The target was protein GrpE from Bacillota.

Target sequence: MNRGESMAKEKKEKKVDEEVKQEETEVVEETATDSLEDKVAKLEEEVNTWKTDYYKVFADMENSKRRLEKEHQNSMKFMMQDFIEELLPVVDNFERSLNVQEPSEEIQTFLKGYQMIFDQLMAILEKNGVEAIEAQGKEFDPNFHQAVMTTNDENFDSNIVVEELQKGYKLKDRVIRASLVKVNE

Starting minibinder sequence: SEMQEILEELLELLREYGERVLEILEAGDGEEAREELKEVIEEMGEAVGEKIAAFARAAREDDDDDDDD

The predicted pose of the binder on its target:
């Protein structure tokens, strides 16, 4: 249960004179000047208190803005990750269509348009940090590759990826899908 | 968010058109298939292009926290 009022609300400020200050004698002026100097000092202290409170609120707002911006950037990152995870089967389907065997000349022409659409899609993904994982000719790395076959090819060193069977992808530093590879023994 | 909605719409377009293109290619290489493929790819290019452009605009506005001045 809260205590509606606090002792902080018991502060009282006394209203001082606000009437006529047009013409005063020097004696009254000195006395009024001392009283006015006390009033001015109090008001200046109150102004400084309000300034301090304002800067505190402003700083809190700046910190909240920075936190919200960081949370927004993280949300954008995870939104892209979710999109890519759902998009990968579609990307595989694009590649399957683009690799159709021996298409007629007219079909080849239309597939060039399809290739352009695919390239446009991949370009925007790259701008947002999506990269295909390099596998061919690289040393096998279980963080990036999944070995599903092995071979014994004298033209490659041991533990080298000799063939990429399925393209993997990463978003910045996070692997979304590992490449499926054939590794040399 | 606006960018999330655009990406969701783009995903659905890509999924739908990608399936149609593959179905046409698997059905064969007749004149009817070629005409249908041309139409589908042209429609896809316009629709996907519009969504990509919309996403790029939304991304610029979101990253348009100019360094104040």
């Amino acid at each position: 249960m809260n205590r509606g009022e606090s002792m902080a609300k018991e502060k009282k400020e006394k209203k001082v004179d606000e009437e006529v200050k047009q013409e005063e004698t020097e004696v009254v002026e000195e006395t009024a000047t001392d009283s006015l100097e006390d009033k001015v000092a109090k008001l200046e202290e109150e102004v400084n208190t309000w300034k301090t409170d304002y800067y505190k609120v402003f700083a809190d707002m700046e910190n909240s803005k920075r936190r919200l911006e960081k949370e927004h950037q993280n949300s954008m990152k995870f939104m892209m990750q979710d999109f890519i995870e759902e998009l990968l089967p579609v990307v595989d389907n694009f590649e399957r269509s683009l690799n159709v065997q021996e298409p007629s000349e007219e079909i080849q022409t239309f597939l060039k348009g399809y290739q352009m659409i695919f390239d446009q899609l991949m370009a925007i993904l790259e701008k947002n940090g999506v990269e295909a994982i390099e596998a061919q000719g690289k040393e096998f790395d279980p963080n990036f590759h999944q070995a599903v076959m092995t071979t014994n090819d004298e033209n490659f060193d041991s533990n080298i990826v000799v063939e990429e069977l399925q393209k993997g992808y990463k978003l910045k530093d996070r692997v979304i899908r590992a490449s499926l590879v054939k590794v040399n023994e | 968010s606006e960018m999330q909605e655009i990406l969701e719409e783009l995903l659905e377009l890509l999924r739908e058109y990608g399936e149609r293109v593959l179905e046409i290619l698997e059905a064969g290489d007749g004149e009817e298939a070629r005409e249908e493929l041309k139409e589908v790819i042209e429609e896809m290019g316009e629709a996907v292009g519009e969504k990509i452009a919309a996403f790029a605009r939304a991304a610029r506005e979101d990253d348009d926290d100019d360094d104040d001045d």

All structures and effects on binding described here were computed, so they are plausible estimates rather than measurements.

Round 1 introduced Leu37Ala/Phe55Val into the binder's second helix. Leu37 had rested against the target's Ile107 and Phe110, and Phe55 against its Met80 and Ile124. Predicted affinity was far lower, and the starting sequence remained the working design. The variant had no reliable placement on the target. Shrinking hydrophobic side chains probably cost packing, although neither mutation was tested alone.

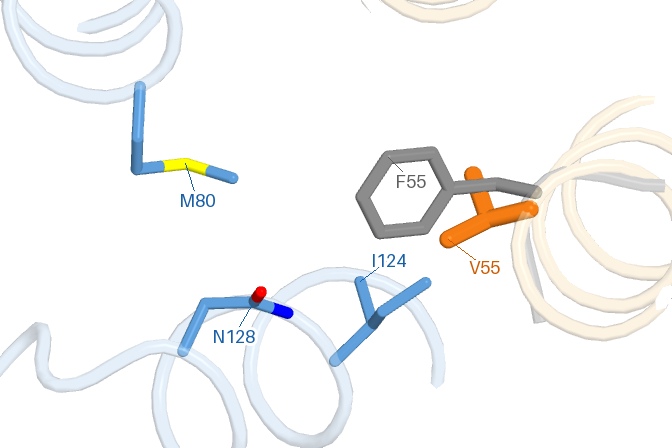
Phe55Val is overlaid on the earlier pose near target Met80, Ile124 and Asn128, with the old side chain gray, the new one orange and target residues blue. Each close-up shows one of several predicted models, with close polar atoms joined by dashes; the text follows the consensus of the predictions, so the two can differ.

Round 2 tried Gly18Asn/Ala47Lys. Gly18, in the first helix, had only grazed target Tyr114, while Ala47, in the second, had no consistent partner. The pair was predicted to strengthen binding and entered the working design. Asn18 lay against target Val90 and Asn93 and hydrogen-bonded to Asn93 and Tyr114, whereas Lys47 made no lasting contact. A small amide reaching polar groups that glycine could not is a plausible explanation, though the lysine may also have contributed.

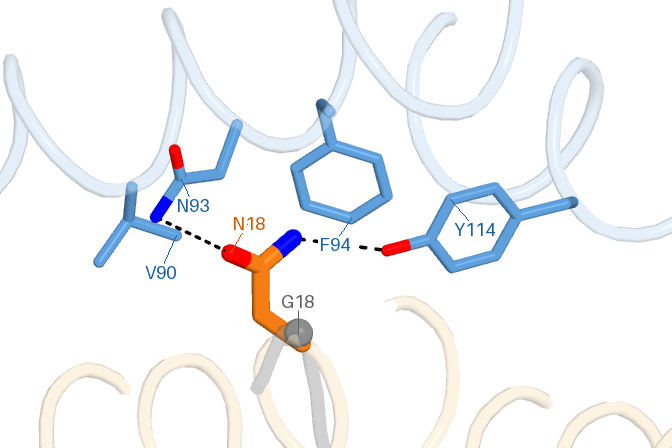
Gly18Asn is shown with target Val90, Asn93, Phe94 and Tyr114.

In round 3 the mutations were Asp29Asn/Arg34Gln. Asp29, in the binder's loop, had hydrogen-bonded to target Ser104 and touched Ile107. Arg34, early in the second helix, had formed a salt bridge with target Glu106 and also touched Ile107. The variant came out far behind in the prediction and was dropped. Its position on the target was uncertain. Removing both charges may have disturbed how this version of the binder seated its loop end, but that did not show either residue to be indispensable.

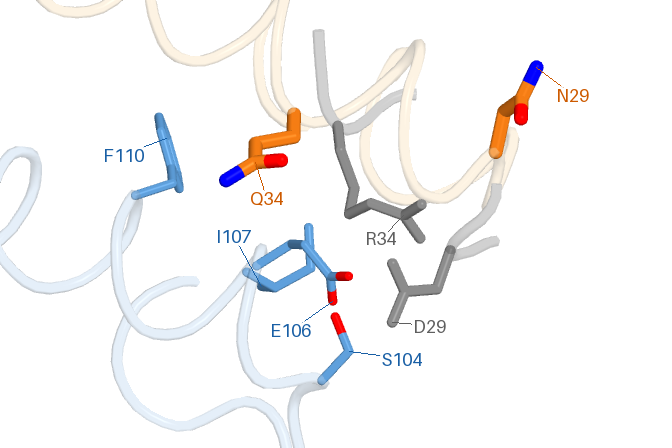
Asp29Asn and Arg34Gln appear beside target Ser104, Glu106, Ile107 and Phe110.

Round 4 made Leu37Glu/Asp66Leu, toward opposite ends of the second helix. Leu37 had contacted target Ile107 and Phe110, and Asp66 had no regular contact. Predicted affinity increased, and both mutations were carried forward. Glu37 no longer engaged the target, while Leu66 lay against target Glu69 and Gln73, presumably along the carbon portions of their side chains. Elsewhere, binder Tyr17 gained packing against target Phe94, Tyr114 and Ile117, as binder Asp29 and Arg34 lost contacts. The benefit may have come from this wider rearrangement as much as from either new side chain.

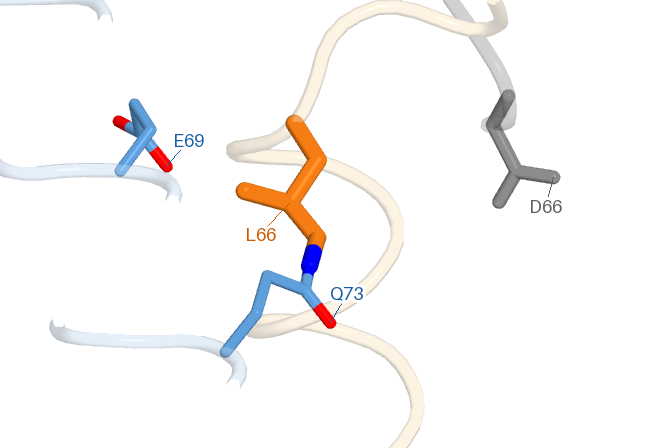
Asp66Leu is shown near target Glu69 and Gln73, with the old binder overlaid on the new pose.

Round 5 tested Glu31Lys near the start of the second helix, where Glu31 had sat close to the like charge of target Glu106. Predicted affinity was essentially unchanged, and the working design kept its glutamate. Lys31 found no stable partner. Binder Phe55 gained a contact with target Asn128, and binder Leu25 lost one with target Leu111. Any repulsion relieved was probably weak, as is common between charges exposed to water.

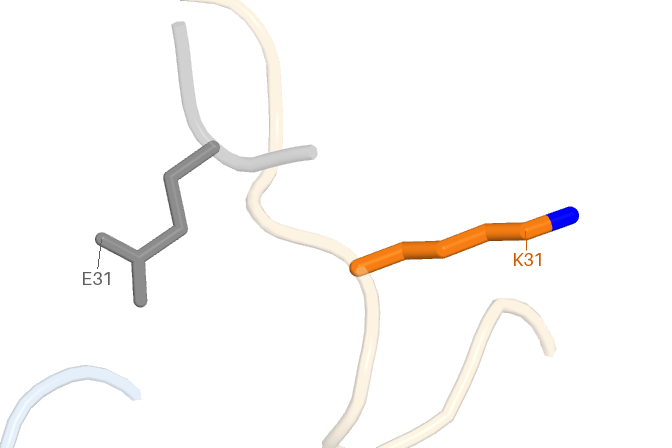
Glu31Lys is shown with the old binder overlaid on the new pose and no target residue near enough to draw.

Round 6 brought Lys38Leu/Ile41Ser to the second helix. Lys38 had made a salt bridge with target Glu106, and Ile41 had leaned on target Phe110. The pair was predicted to be tolerated, with no clear gain, and was not adopted. Leu38 touched both of those target residues, Ser41 still reached Phe110, and binder Glu42 joined in against the same ring. The added packing may have offset the lost salt bridge and the contacts that binder Leu25 gave up with target Ile107 and Leu111.

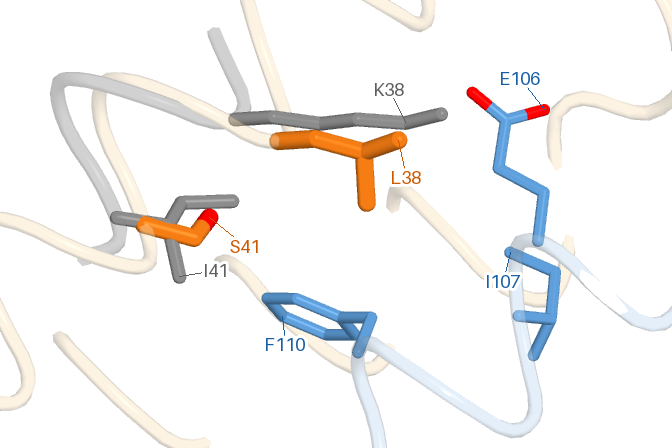
Lys38Leu and Ile41Ser are drawn with target Glu106, Ile107 and Phe110.

Round 7 changed one residue at the start of the first helix, Met3Ser. The methionine had nestled against target Met76 and Met79. Predicted affinity decreased sharply, so Met3 stayed. Serine only brushed the two target methionines. This greasy patch apparently needed a long nonpolar side chain, and a short hydroxyl-bearing one offered neither the reach nor the chemistry.

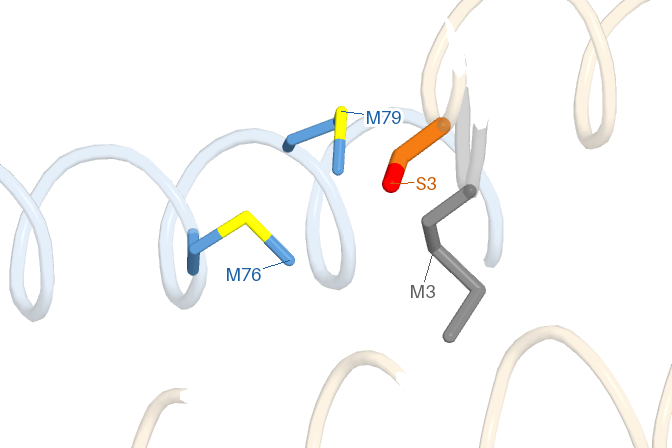
Met3Ser is shown beside target Met76 and Met79.

Round 8 combined one mutation in each helix, Leu14Glu/Asp62Ser. Leu14 had packed against target Phe94 and Leu121, while Asp62 had hydrogen-bonded to target His72 and touched Met76. The combination was predicted to weaken binding greatly and was discarded. No dependable arrangement of the complex emerged. Burying a carboxylate among hydrophobic residues is costly and was a likely cause, but its effect could not be separated from the loss of Asp62.

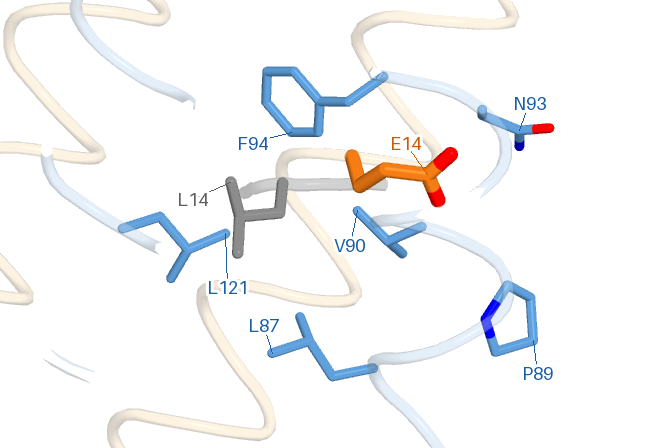
Leu14Glu is overlaid on the earlier pose among target residues including Leu87, Val90, Phe94 and Leu121.

Round 9 placed Leu11His/Leu25Tyr in the first helix. Leu11 had contacted target Phe83, Glu86 and Leu87, and Leu25 had contacted target Ser97, Ile107 and Leu111. Predicted affinity was much lower, and both leucines were retained. The variant could not be positioned with confidence. Histidine is more polar than leucine and tyrosine is bulkier, so either ring might have fitted its largely nonpolar site poorly.

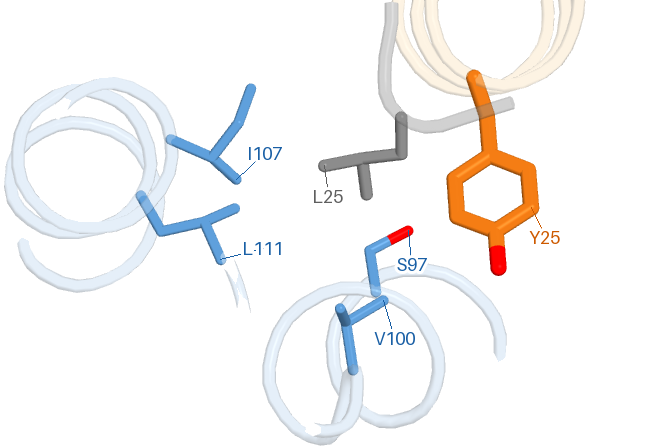
Leu25Tyr is overlaid on the earlier pose near target Ser97, Val100, Ile107 and Leu111.

Round 10 tested Leu11Gln alone, again replacing the leucine that lay against target Phe83, Glu86 and Leu87. This was predicted to be severely damaging, and the working design stood. The binding geometry was again unresolved, but here one position was responsible. Glutamine is close to leucine in size, which suggested that polarity was the problem and that histidine could have suffered in the same way.

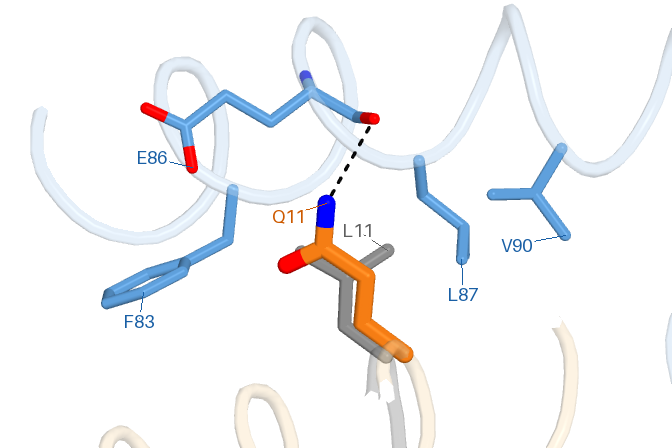
Leu11Gln appears with target Phe83, Glu86, Leu87 and Val90.

In round 11 the pair was Asn18Gln/Leu66Phe. In the working design, Asn18 had touched target Phe94 and hydrogen-bonded to Tyr114, and Leu66 had rested on target Glu69 and Gln73. The variant came out behind in the prediction and was set aside. Gln18 instead packed against target Val90 and Asn93, hydrogen-bonding to Asn93 and the Val90 backbone. Phe66 kept target Glu69 but exchanged Gln73 for His72. The longer amide's new bonds may not have made up for leaving Tyr114, though the phenylalanine could also have been the cause.

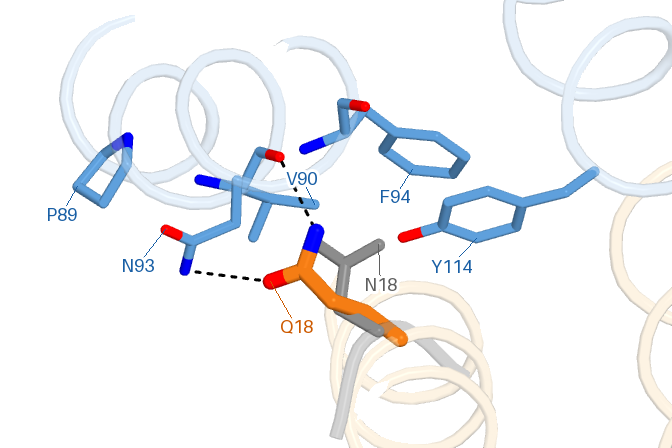
Asn18Gln is shown among target Pro89, Val90, Asn93, Phe94 and Tyr114.

Round 12 made Val48Trp/Ile52Tyr in the middle of the second helix. Val48 had met target Ile117, and Ile52 had met target Gln120, Leu121 and Ile124. A large decrease in predicted affinity followed, and neither mutation was kept. There was no trustworthy model of the bound variant. Two large aromatics one helical turn apart probably crowded a surface that compact aliphatic residues already filled.

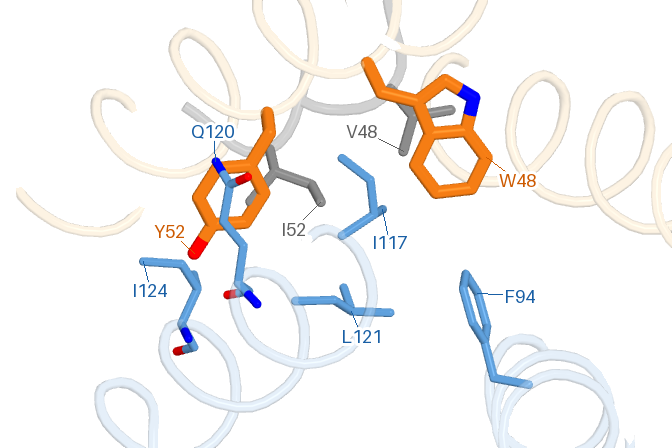
Val48Trp and Ile52Tyr are overlaid on the earlier pose with target Phe94, Ile117, Gln120, Leu121 and Ile124.

Round 13 tried Asn18Arg, replacing the amide that touched target Phe94 and bonded to Tyr114. The mutation was predicted to weaken binding substantially, so asparagine remained. The variant settled into no convincing position. Arginine was probably too long for this site, or its charge too hard to bury. Together with the glycine and glutamine variants, this suggested a preference for a short, neutral hydrogen-bonding side chain.

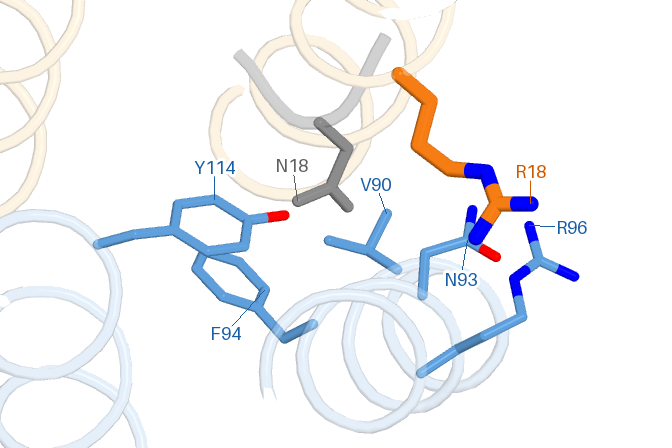
Asn18Arg is overlaid on the earlier pose near target Val90, Asn93, Phe94, Arg96 and Tyr114.

Round 14 introduced Arg15Glu/Leu66Asp. Arg15, in the first helix, had formed a salt bridge with target Glu86, and Leu66 had lain against target Glu69 and Gln73. The prediction put this variant far behind, and it was not carried forward. Glu15 only skimmed target Val90, Asp66 had no persistent contact, and a backbone hydrogen bond between binder Gly49 and target Gln120 disappeared. Each mutation put a negative charge where the old residue had met a target glutamate, so repulsion may have compounded the lost contacts.

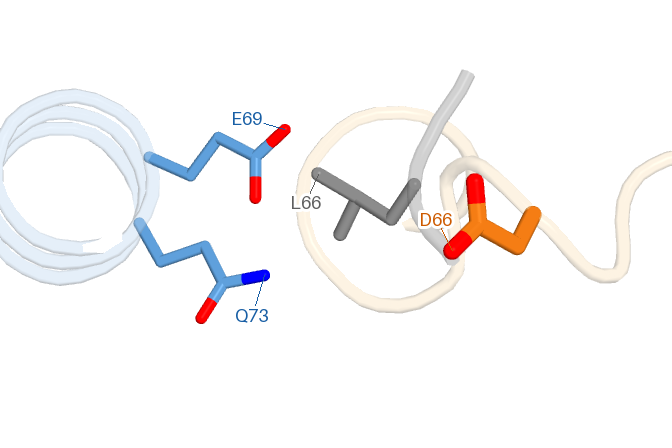
Leu66Asp is drawn with target Glu69 and Gln73.

Round 15 altered adjacent turns of the first helix with Leu7Gln/Leu11Ala. Leu7 had covered target Met79 and Phe83, and Leu11 had covered target Phe83, Glu86 and Leu87. Predicted affinity was far lower, leaving the working design as it was. No well-defined complex was obtained. With one leucine made polar and the other cut short, the binder likely lost much of its hydrophobic packing around target Phe83.

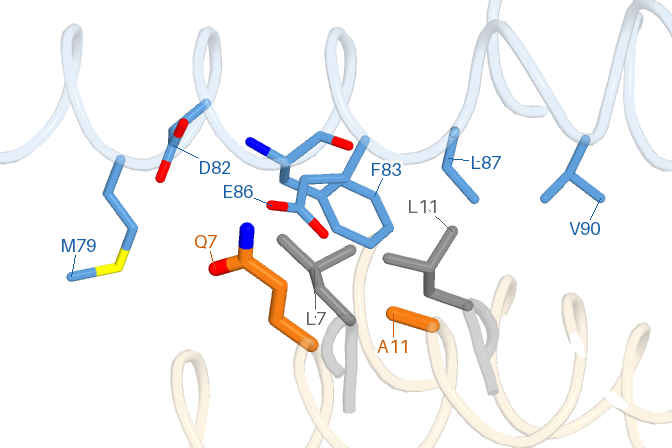
Leu7Gln and Leu11Ala are shown with target residues including Met79, Phe83, Glu86 and Leu87.

Round 16 tested Arg34Val in the second helix. By this stage Arg34 had no sustained contact with the target. The mutation was predicted to be advantageous and joined the working design. Val34 packed against target Phe110, and binder Glu31 gained a hydrogen bond to target Ser104, although the bond between binder Gly49 and target Gln120 was lost. A compact nonpolar residue probably suited the aromatic ring better than an unengaged arginine. The glutamine tried here earlier was polar, came with a second mutation and replaced an arginine that still had its salt bridge.

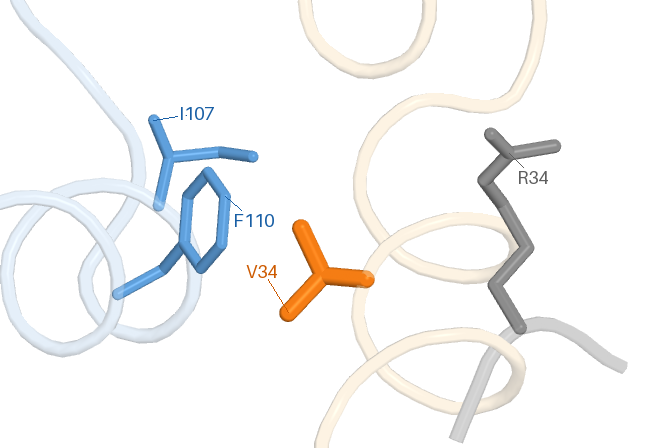
Arg34Val is shown near target Ile107 and Phe110, with the old binder overlaid on the new pose.

The best design overall carried Gly18Asn/Arg34Val/Leu37Glu/Ala47Lys/Asp66Leu. Its predicted affinity was far higher than that of the starting design, and its interface was modelled with confidence.

Final sequence: SEMQEILEELLELLREYNERVLEILEAGDGEEAVEEEKEVIEEMGEKVGEKIAAFARAAREDDDDLDDD

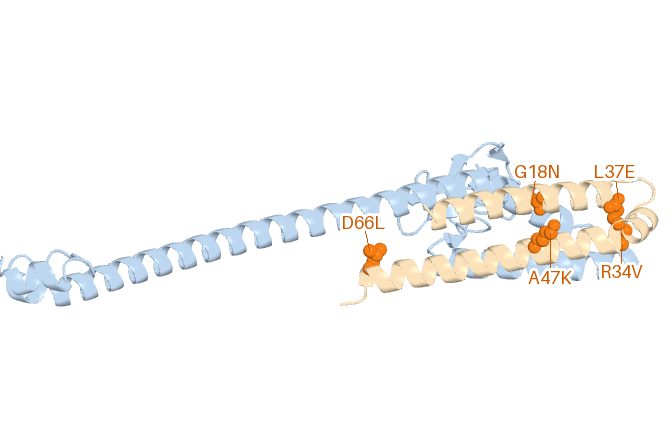
The whole final complex is shown with the target pale blue, the binder pale orange and the side chains that differ from the start as orange spheres.

Against this target, the predictions favored a long, mostly hydrophobic face built from both binder helices. On the first helix, they favored a long nonpolar residue at position 3 for target Met76 and Met79, and leucines at 7, 11 and 14 for the stretch around target Phe83, Leu87 and Phe94. Binder Tyr17 added aromatic packing, and Leu25 reached target Leu111. On the second helix, the favored residues were a small hydrophobic one at 34 against target Phe110, compact aliphatics at 48 and 52 against target Ile117 and Leu121, and phenylalanine at 55 against target Met80 and Ile124. The favored polar contacts included binder Asn18 with target Tyr114 and binder Arg15 with target Glu86.

The evidence was most direct at binder positions 3, 11, 18 and 34, where single mutations changed the outcome; the other preferences rested on paired mutations or modelled contacts. Positions 31, 38 and 41 tolerated the changes tried. The predictions argued against short or polar replacements along the first helix's hydrophobic face, long side chains at 18, bulky aromatics at 48 and 52 together, and acidic residues at 15 and 66 together.